Client: The target is ribosomal protein bL25 from Legionella pneumophila: MSTIQLEAQSRTDMGKGASRRLRRLENKVPAVIYGGSKKPMAIHFSHNKVIKALETESIYSSVFDITVDGKVEHVILKALQRHPYKPIVLHMDLQRVSSKDILVKLVPVHFINEEQSPGIKAGGIVQHTMTQVEIRCQAKDLPEFIEVDMSKVGMDDVVHLSDLKLPKGVQLTVDVTDGSHDAPVVSIHAAKVSSTELEETPEVPASAVPTTDQGESAE

The starting design is a 90-residue minibinder: GLREQLNRLIRLGRSDNESIFEVAYEDFEELLEALDEEDREELREILEEQKEEVEEFIFEELDKDRPNEEVLDELQEQYTVIMMFIRAAQ

This is the structural model for those sequences.
């Protein structure tokens, strides 16, 4: 379970001798927190705790909480500067996010209860077509991941974006109601002995206007 | 010109005195408001250039057999002020 817990001290604490005496690149990470209709503030974190937090992949894409002088702030990692070959973080930029701010983020998909899937029990092969889904929500509603319950997914079934159970307040950024953008997320297929199914459906990326509602069939 | 004014504000922003630090930030905001968009873009470029220069000094110091902690602390403070100005200028 990735829980991000970072404590920061503001620049006001820099007038305290302890903060200056402990200041080294190996011991602390300077940062700026900005946004939220407040002035930018210089803060710093313990370097070891930052390094540990950065091991969590979601810190780069998720809203997380920090404590600044005992007060909780909701932030997103906006930029990160680090040494190219030493394990040293030079600086972090954090943007305050209010609970009502609308965010667009890619969140991972977690497939649960696969052992209960009738298709998997029947020897089907699972194809995870999407491992991340782009969503829109208020910052307070941002999930760490979207769960897909495989317990009722059978042989030759396809779970599409429209079939996802989204947490309250979470929407997809694509319109799935007309079917043309209702991409598959996961499917189960019968095991096959070699065939000519090497046909790839290349994404039509380069020619396209990314916002076009084209009737591309995805299956 | 702009580079000289920016250098002065960065020096003020490195102050341990919180009141002087706040004045430096407010003066930077006033500078931004007085500039047209073309000069603001120039200011952003100067800030990025100075950010990269300070990064190089930090990396050079870290590569020494015995890095000087006071030098690193001063460079780190300068880097923080520069980043604050970059964010304000966006």
């Amino acid at each position: 379970m990735s829980t991000i817990q970072l404590e920061a001290q503001s620049r006001t604490d820099m007038g305290k001798g302890a903060s200056r005496r402990l200041r080294r690149l190996e011991n602390k990470v300077p940062a700026v927190i900005y946004g939220g209709s407040k002035k930018p503030m210089a803060i710093h974190f313990s370097h070891n705790k930052v390094i540990k937090a950065l091991e969590t992949e979601s810190i780069y894409s998720s809203v997380f909480d920090i404590t600044v002088d005992g007060k909780v702030e909701h932030v997103i990692l906006k930029a990160l500067q680090r040494h190219p070959y030493k394990p040293i973080v030079l600086h972090m930029d954090l943007q305050r996010v209010s609970s009502k701010d609308i965010l667009v983020k890619l969140v991972p998909v977690h497939f649960i209860n696969e052992e209960q899937s009738p298709g998997i029990k029947a020897g089907g092969i699972v194809q995870h077509t999407m491992t991340q889904v782009e969503i829109r929500c208020q910052a307070k509603d941002l999930p760490e991941f979207i769960e897909v319950d495989m317990s009722k997914v059978g042989m030759d079934d396809v779970v599409h974006l429209s079939d996802l159970k989204l947490p309250k307040g979470v929407q997809l950024t694509v319109d799935v109601t007309d079917g043309s953008h209702d991409a598959p997320v996961v499917s189960i297929h019968a095991a096959k002995v070699s065939s000519t199914e090497l046909e790839e459906t290349p994404e039509v990326p380069a020619s396209a206007v990314p916002t076009t509602d084209q009737g591309e069939s995805a299956e | 010109g702009l580079r000289e004014q920016l250098n002065r504000l960065i020096r003020l922003g490195r102050s341990d005195n919180e009141s002087i630090f706040e004045v430096a930030y407010e003066d930077f905001e006033e500078l931004l408001e007085a500039l047209d968009e073309e000069d603001r873009e120039e200011l952003r470029e100067i800030l990025e250039e100075q950010k990269e220069e300070v990064e190089e000094f930090i990396f050079e110091e870290l590569d020494k057999d015995r890095p000087n902690e006071e030098v690193l602390d001063e460079l780190q403070e300068q880097y923080t002020v520069i980043m604050m100005f970059i964010r304000a200028a966006q």

Where does it sit?

Consultant: Mainly its third and fourth helices cover target strand residues P30, V32, Y34, L90, H91 and D93 and the H83–K86 loop, with target R11, R23 and R24 alongside. All structures and binding effects here are computed predictions, not measurements. The baseline is the best design so far.

Client: Does E26W weaken or strengthen the association?

Consultant: Binder E26, in helix 2, forms a salt bridge with target K39. The change is predicted to do neither. Tryptophan finds no steady partner, but binder E22 takes over the bridge, perhaps compensating.

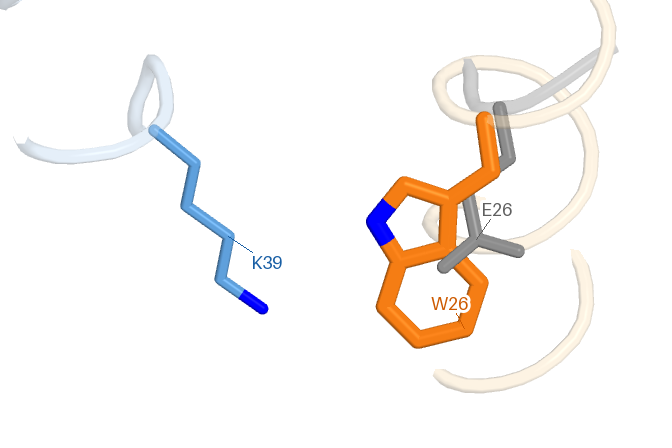
E26W beside target K39, with the old side chain gray, the new one orange and the target blue. Here and below, any dashes link polar atoms that lie close in one sampled model; the text follows the consensus of the predictions, so the two can differ.

Client: If you tried E18W, what would you anticipate?

Consultant: Binder E18, in helix 2, grazes target R11 and T12. I expect essentially no change. The candidate's placement is too uncertain to interpret.

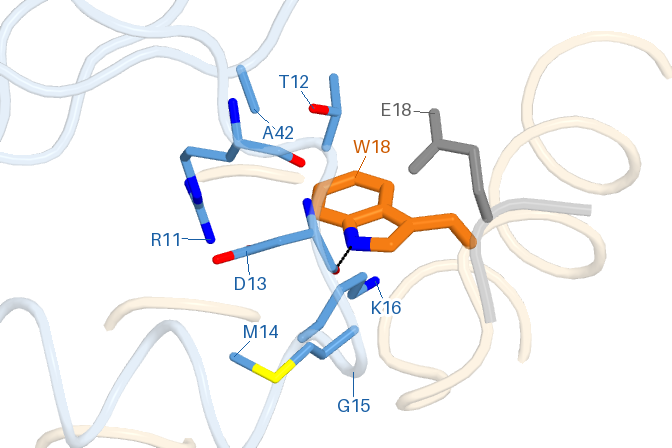
E18W with target R11–K16 and A42.

Client: How does D16Q/R87I compare with the baseline?

Consultant: Binder loop residue D16 has no steady partner; R87, in helix 4, rests against target Y34 and bridges to D93. The candidate is predicted to underperform. No reliable pose emerges, though losing that bridge may contribute.

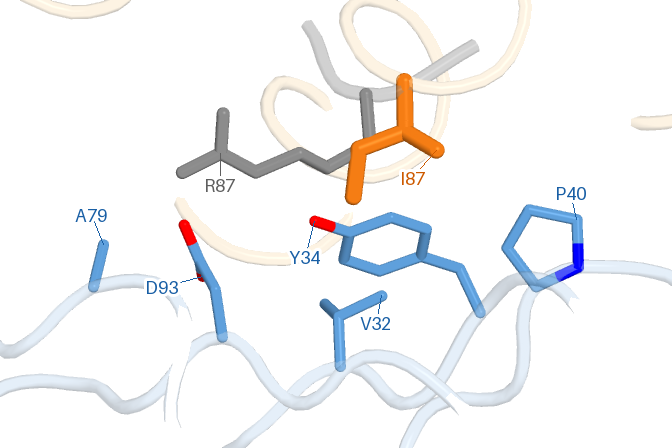
R87I with target V32, Y34 and D93.

Client: What is the expected effect of E18L?

Consultant: This again replaces the glutamate skimming target R11 and T12. It is expected to diminish binding slightly. Without a dependable pose, the cause is unclear.

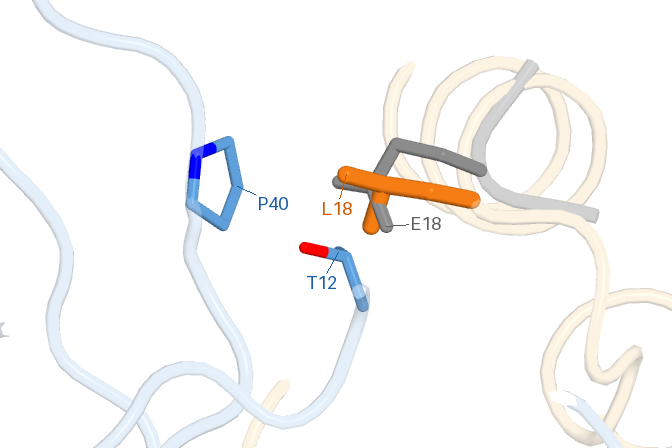
E18L with target T12 and P40, the old binder overlaid on the new pose.

Client: Would R87Y be a stronger or weaker candidate?

Consultant: This replaces the arginine contacting target Y34 and D93. Stronger, the predictions suggest, and it becomes the baseline. Tyrosine keeps both partners, hydrogen-bonds to target D93 and adds V32. Its ring probably suits the nonpolar surface while its hydroxyl satisfies the aspartate.

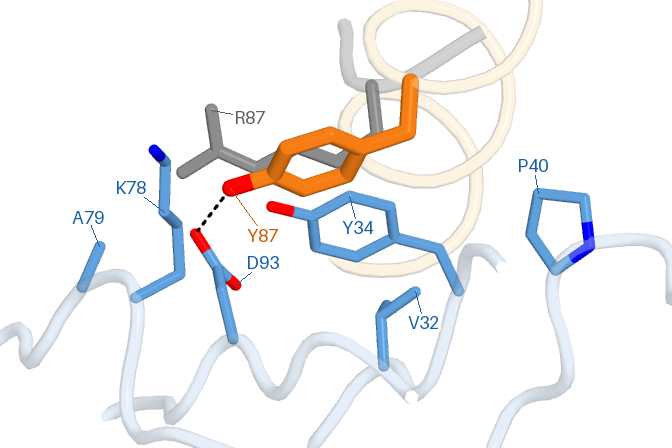
R87Y with target V32, Y34 and D93.

Client: Is F59H harmful or helpful?

Consultant: Binder F59, in helix 3, lies against target P84 and L90. Harmful, as modelled. Histidine holds no steady contact, and the binder shifts, losing contacts with target R11. This patch probably prefers a more hydrophobic side chain.

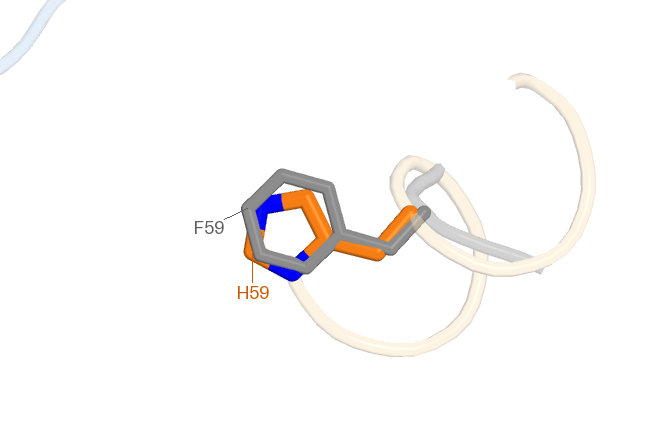
F59H, the old binder overlaid on the new pose, with no target residue close enough to draw.

Client: Does K51R/E70D weaken or strengthen the association?

Consultant: Neither binder residue, in helices 3 and 4 respectively, steadily touches the target. Predicted binding is about the same, so the baseline stays. The arginine hydrogen-bonds to target S217 and the aspartate pairs with target R21, but lost packing against target P84 and L25 may offset that.

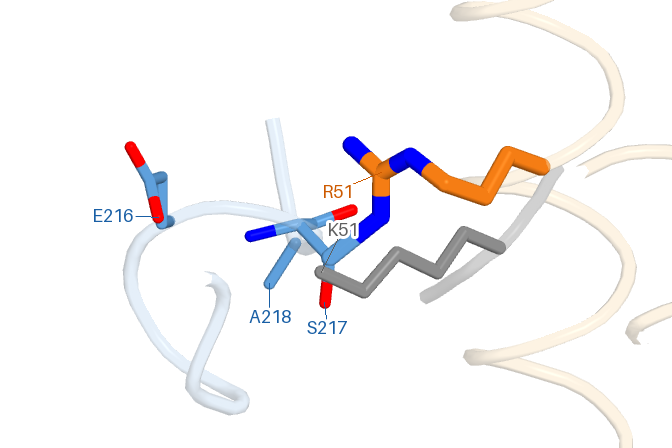
K51R with target E216, S217 and A218.

Client: What would you anticipate from E18D/Y87R?

Consultant: Binder E18 now touches target T12, while the tyrosine covers target V32, Y34 and D93. I expect a decline. Aspartate bridges to target R11 and arginine to D93, but the ring's contact with target V32 goes. Undoing the earlier gain is the likeliest cause.

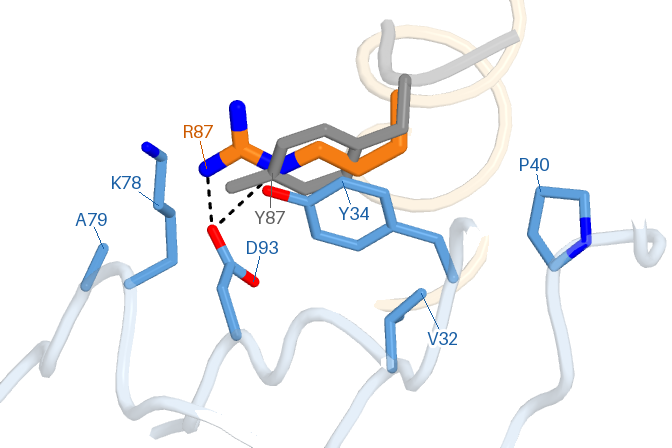
Y87R with target V32, Y34 and D93.

Client: How does R14E/Q76Y compare with the baseline?

Consultant: Binder R14, in helix 1, brushes target R11. Binder Q76, in helix 4, meets target L25 and P30 and hydrogen-bonds to the L90 backbone. The candidate probably underperforms, by prediction. Its pose is unresolved; tyrosine may be too bulky, but the changes can't be separated.

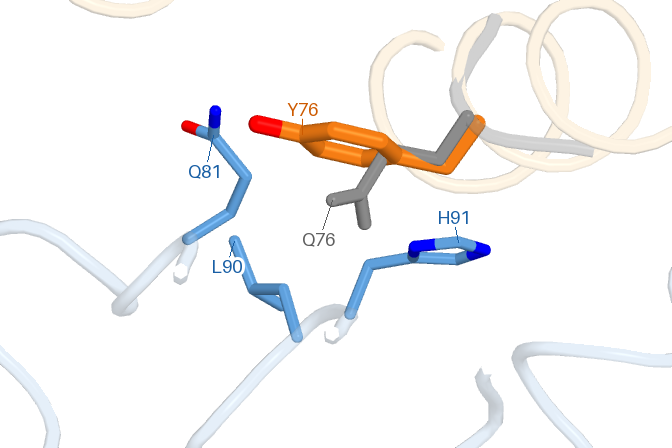
Q76Y with target Q81, L90 and H91, the old binder overlaid on the new pose.

Client: What is the expected effect of D73E/E77Q/Q90M?

Consultant: In helix 4, binder D73 and E77 form salt bridges with target R24 and R21 respectively; the binder's terminal Q90 grazes target Y34. It is expected to diminish binding. No trustworthy pose results, though disturbing those charge pairs could be costly.

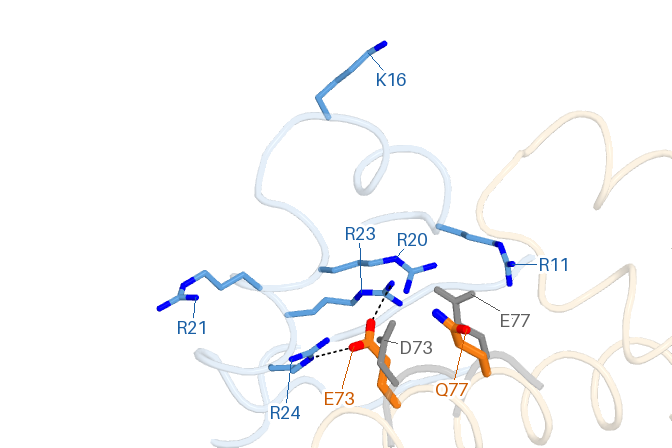
D73E/E77Q with target R21, R23 and R24.

Client: Would L62R/D73E/Q76M be stronger or weaker?

Consultant: Binder L62, in helix 3, contacts target H83 and L90, with a backbone hydrogen bond to K86. Binder D73 engages target R21 and R24, and binder Q76 meets target L25, P30 and L90. Weaker, the predictions suggest. The placement is uncertain, but arginine may fit poorly beside a hydrophobic patch.

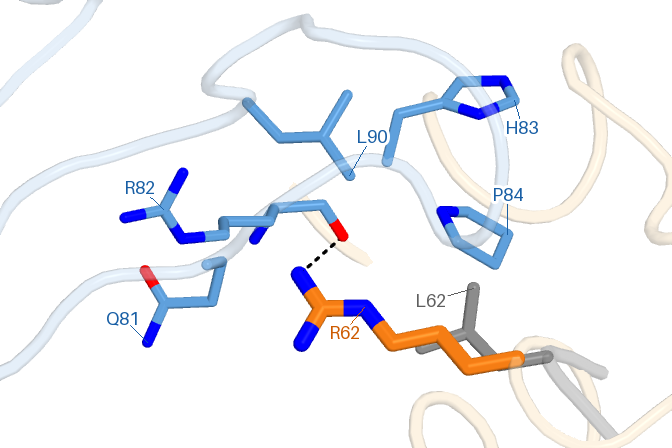
L62R with target H83, P84 and L90, the old binder overlaid on the new pose.

Client: Is R14G/E69M/L72H harmful or helpful?

Consultant: Binder R14 skims target R11. In helix 4, E69 sits near the like-charged target E26, and L72 touches target L25. Roughly neutral, as computed, so it isn't kept. Methionine settles against target R24, while histidine has no steady partner. Relieved repulsion may balance lost packing.

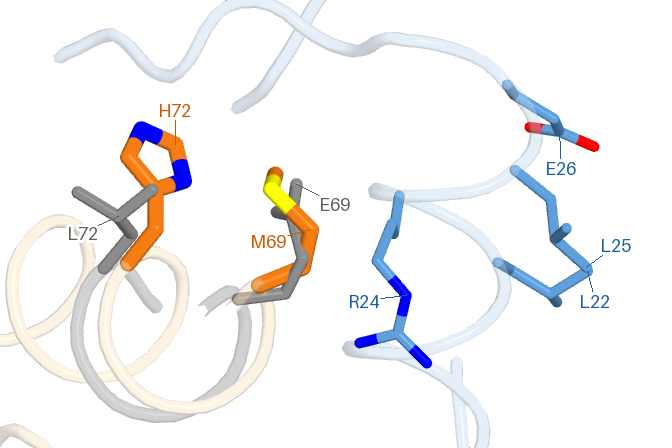
E69M/L72H with target R24, L25 and E26.

Client: Does T80D/M83L weaken or strengthen the association?

Consultant: In helix 4, binder T80 hydrogen-bonds to target H91, and binder M83 lightly touches target V32, H91 and D93. It is predicted to weaken it greatly. There is no reliable pose. Burying a charge at position 80 is a plausible cause, though the leucine could contribute.

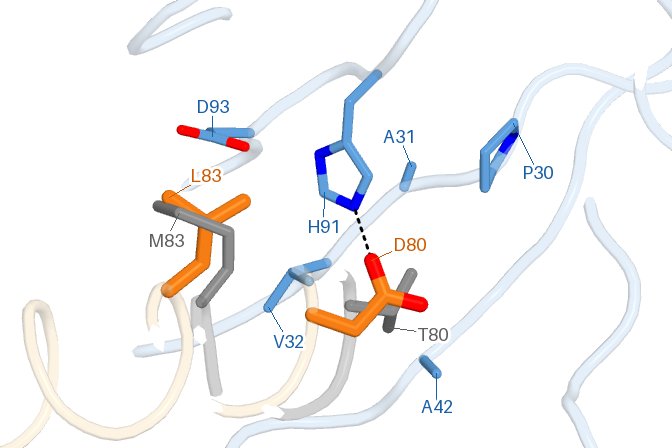
T80D/M83L with target P30, V32 and H91.

Client: What would you anticipate from Y79L/T80I?

Consultant: Binder Y79 leans on target Q81 and H91, and the neighbouring threonine hydrogen-bonds to that histidine. I expect a slight improvement, and both changes join the baseline. Leucine retains target H91, isoleucine reaches target P30, and binder E55 now hydrogen-bonds to the histidine. Nonpolar packing seems to suit this stretch.

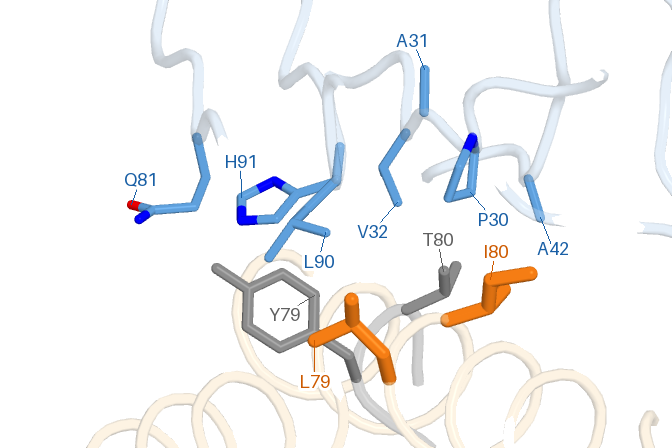
Y79L/T80I with target P30, Q81 and H91.

Client: How does D16S/E74Y compare with the baseline?

Consultant: Binder D16 now touches target G17; binder E74, in helix 4, has no steady partner. The candidate is predicted to underperform. Neither new residue holds a contact, and binder L79 loses target H91, so the cost may be partly indirect.

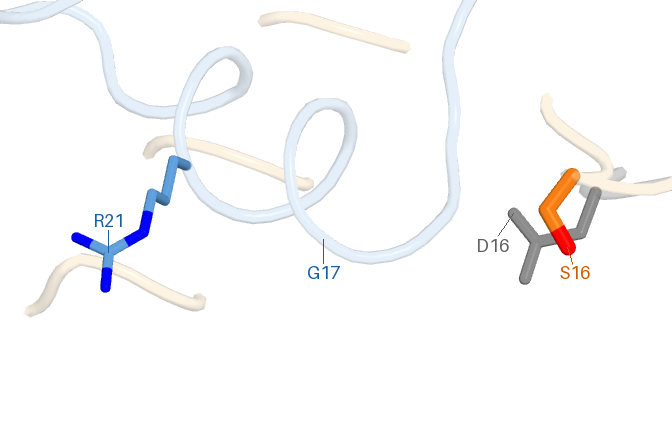
D16S with target G17 and R21.

Client: What is the expected effect of F59I/M84I?

Consultant: Binder F59 contacts target R82, H83, P84 and L90; binder M84, in helix 4, covers target V32 and P40–A42. It is expected to enhance binding slightly, and becomes the baseline. The isoleucines keep all those partners except R82, while helix 2 gains contacts with target K39 and P40. Compact hydrophobic side chains may let the binder seat better.

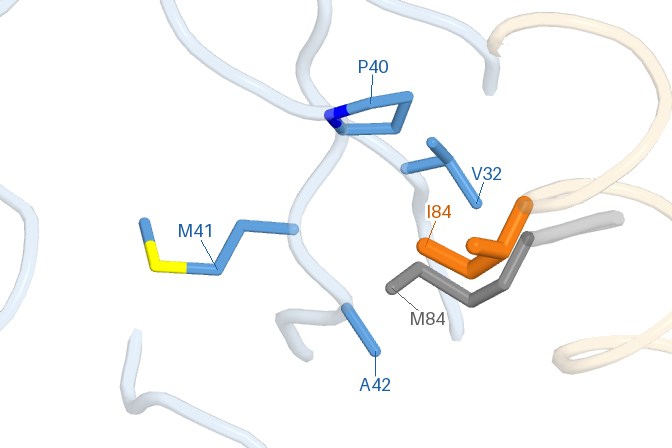
M84I with target V32, P40, M41 and A42.

Client: Would E55L/F57M/L62Y be stronger or weaker?

Consultant: In binder helix 3, E55 hydrogen-bonds to target H91, F57 has no steady partner, and L62 meets target H83, K86 and I88. Stronger, by prediction, so all three are kept. Leucine lies against target Q81 and L90. Tyrosine covers target I88 and L90, retaining the backbone bond to K86, while methionine stays unengaged. Fuller cover of that hydrophobic patch probably helps, though no single change can take the credit.

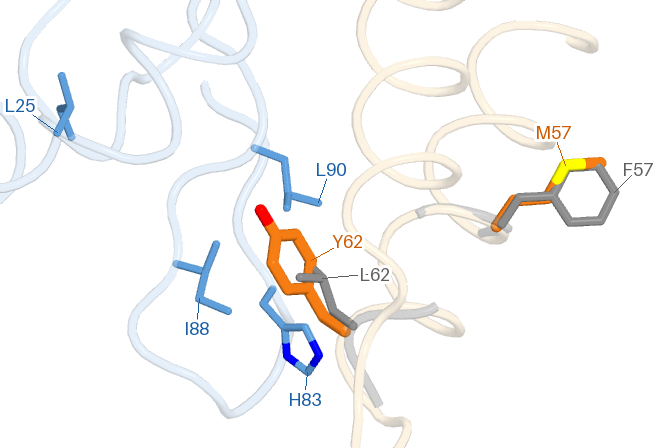
F57M/L62Y with target L25, H83, I88 and L90.

Client: Which design comes out best overall?

Consultant: The one carrying E55L/F57M/F59I/L62Y/Y79L/T80I/M84I/R87Y: GLREQLNRLIRLGRSDNESIFEVAYEDFEELLEALDEEDREELREILEEQKEEVLEMIIEEYDKDRPNEEVLDELQEQLIVIMIFIYAAQ

It is predicted to be far better than the start, with moderate confidence in its interface.

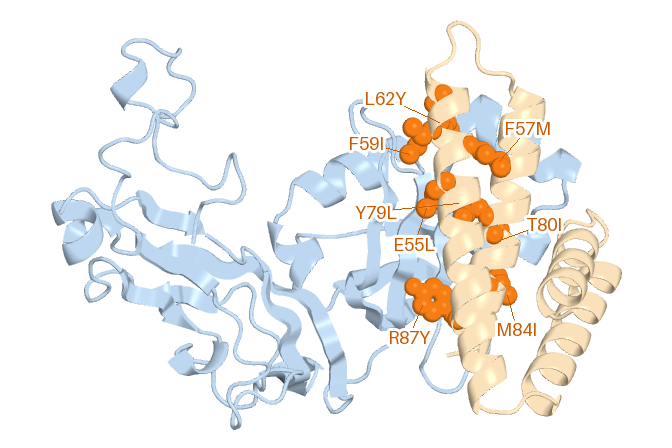
The final complex, target pale blue and binder pale orange, with side chains that differ from the start as orange spheres.

Client: So what does this target want from a binder?

Consultant: The predictions favor a largely hydrophobic face on helices 3 and 4. Binder L55, I59 and Y62 surround target L90. Binder L79 and M83 cover target H91, while isoleucines at 80 and 84 meet target P30 and P40–A42. Most of these arrive in groups, so the clearest individual preference is tyrosine at 87, which combines packing with a hydrogen bond to target D93. Around that face, binder acids E18, E22, D63 and E77 pair with target R11, K39 and K86.

The predictions argue against histidine at binder position 59 and, less directly, against aspartate at 80, arginine at 62 or replacing Q76. New salt bridges at the rim don't by themselves ensure a better candidate, especially when packing is lost along the way.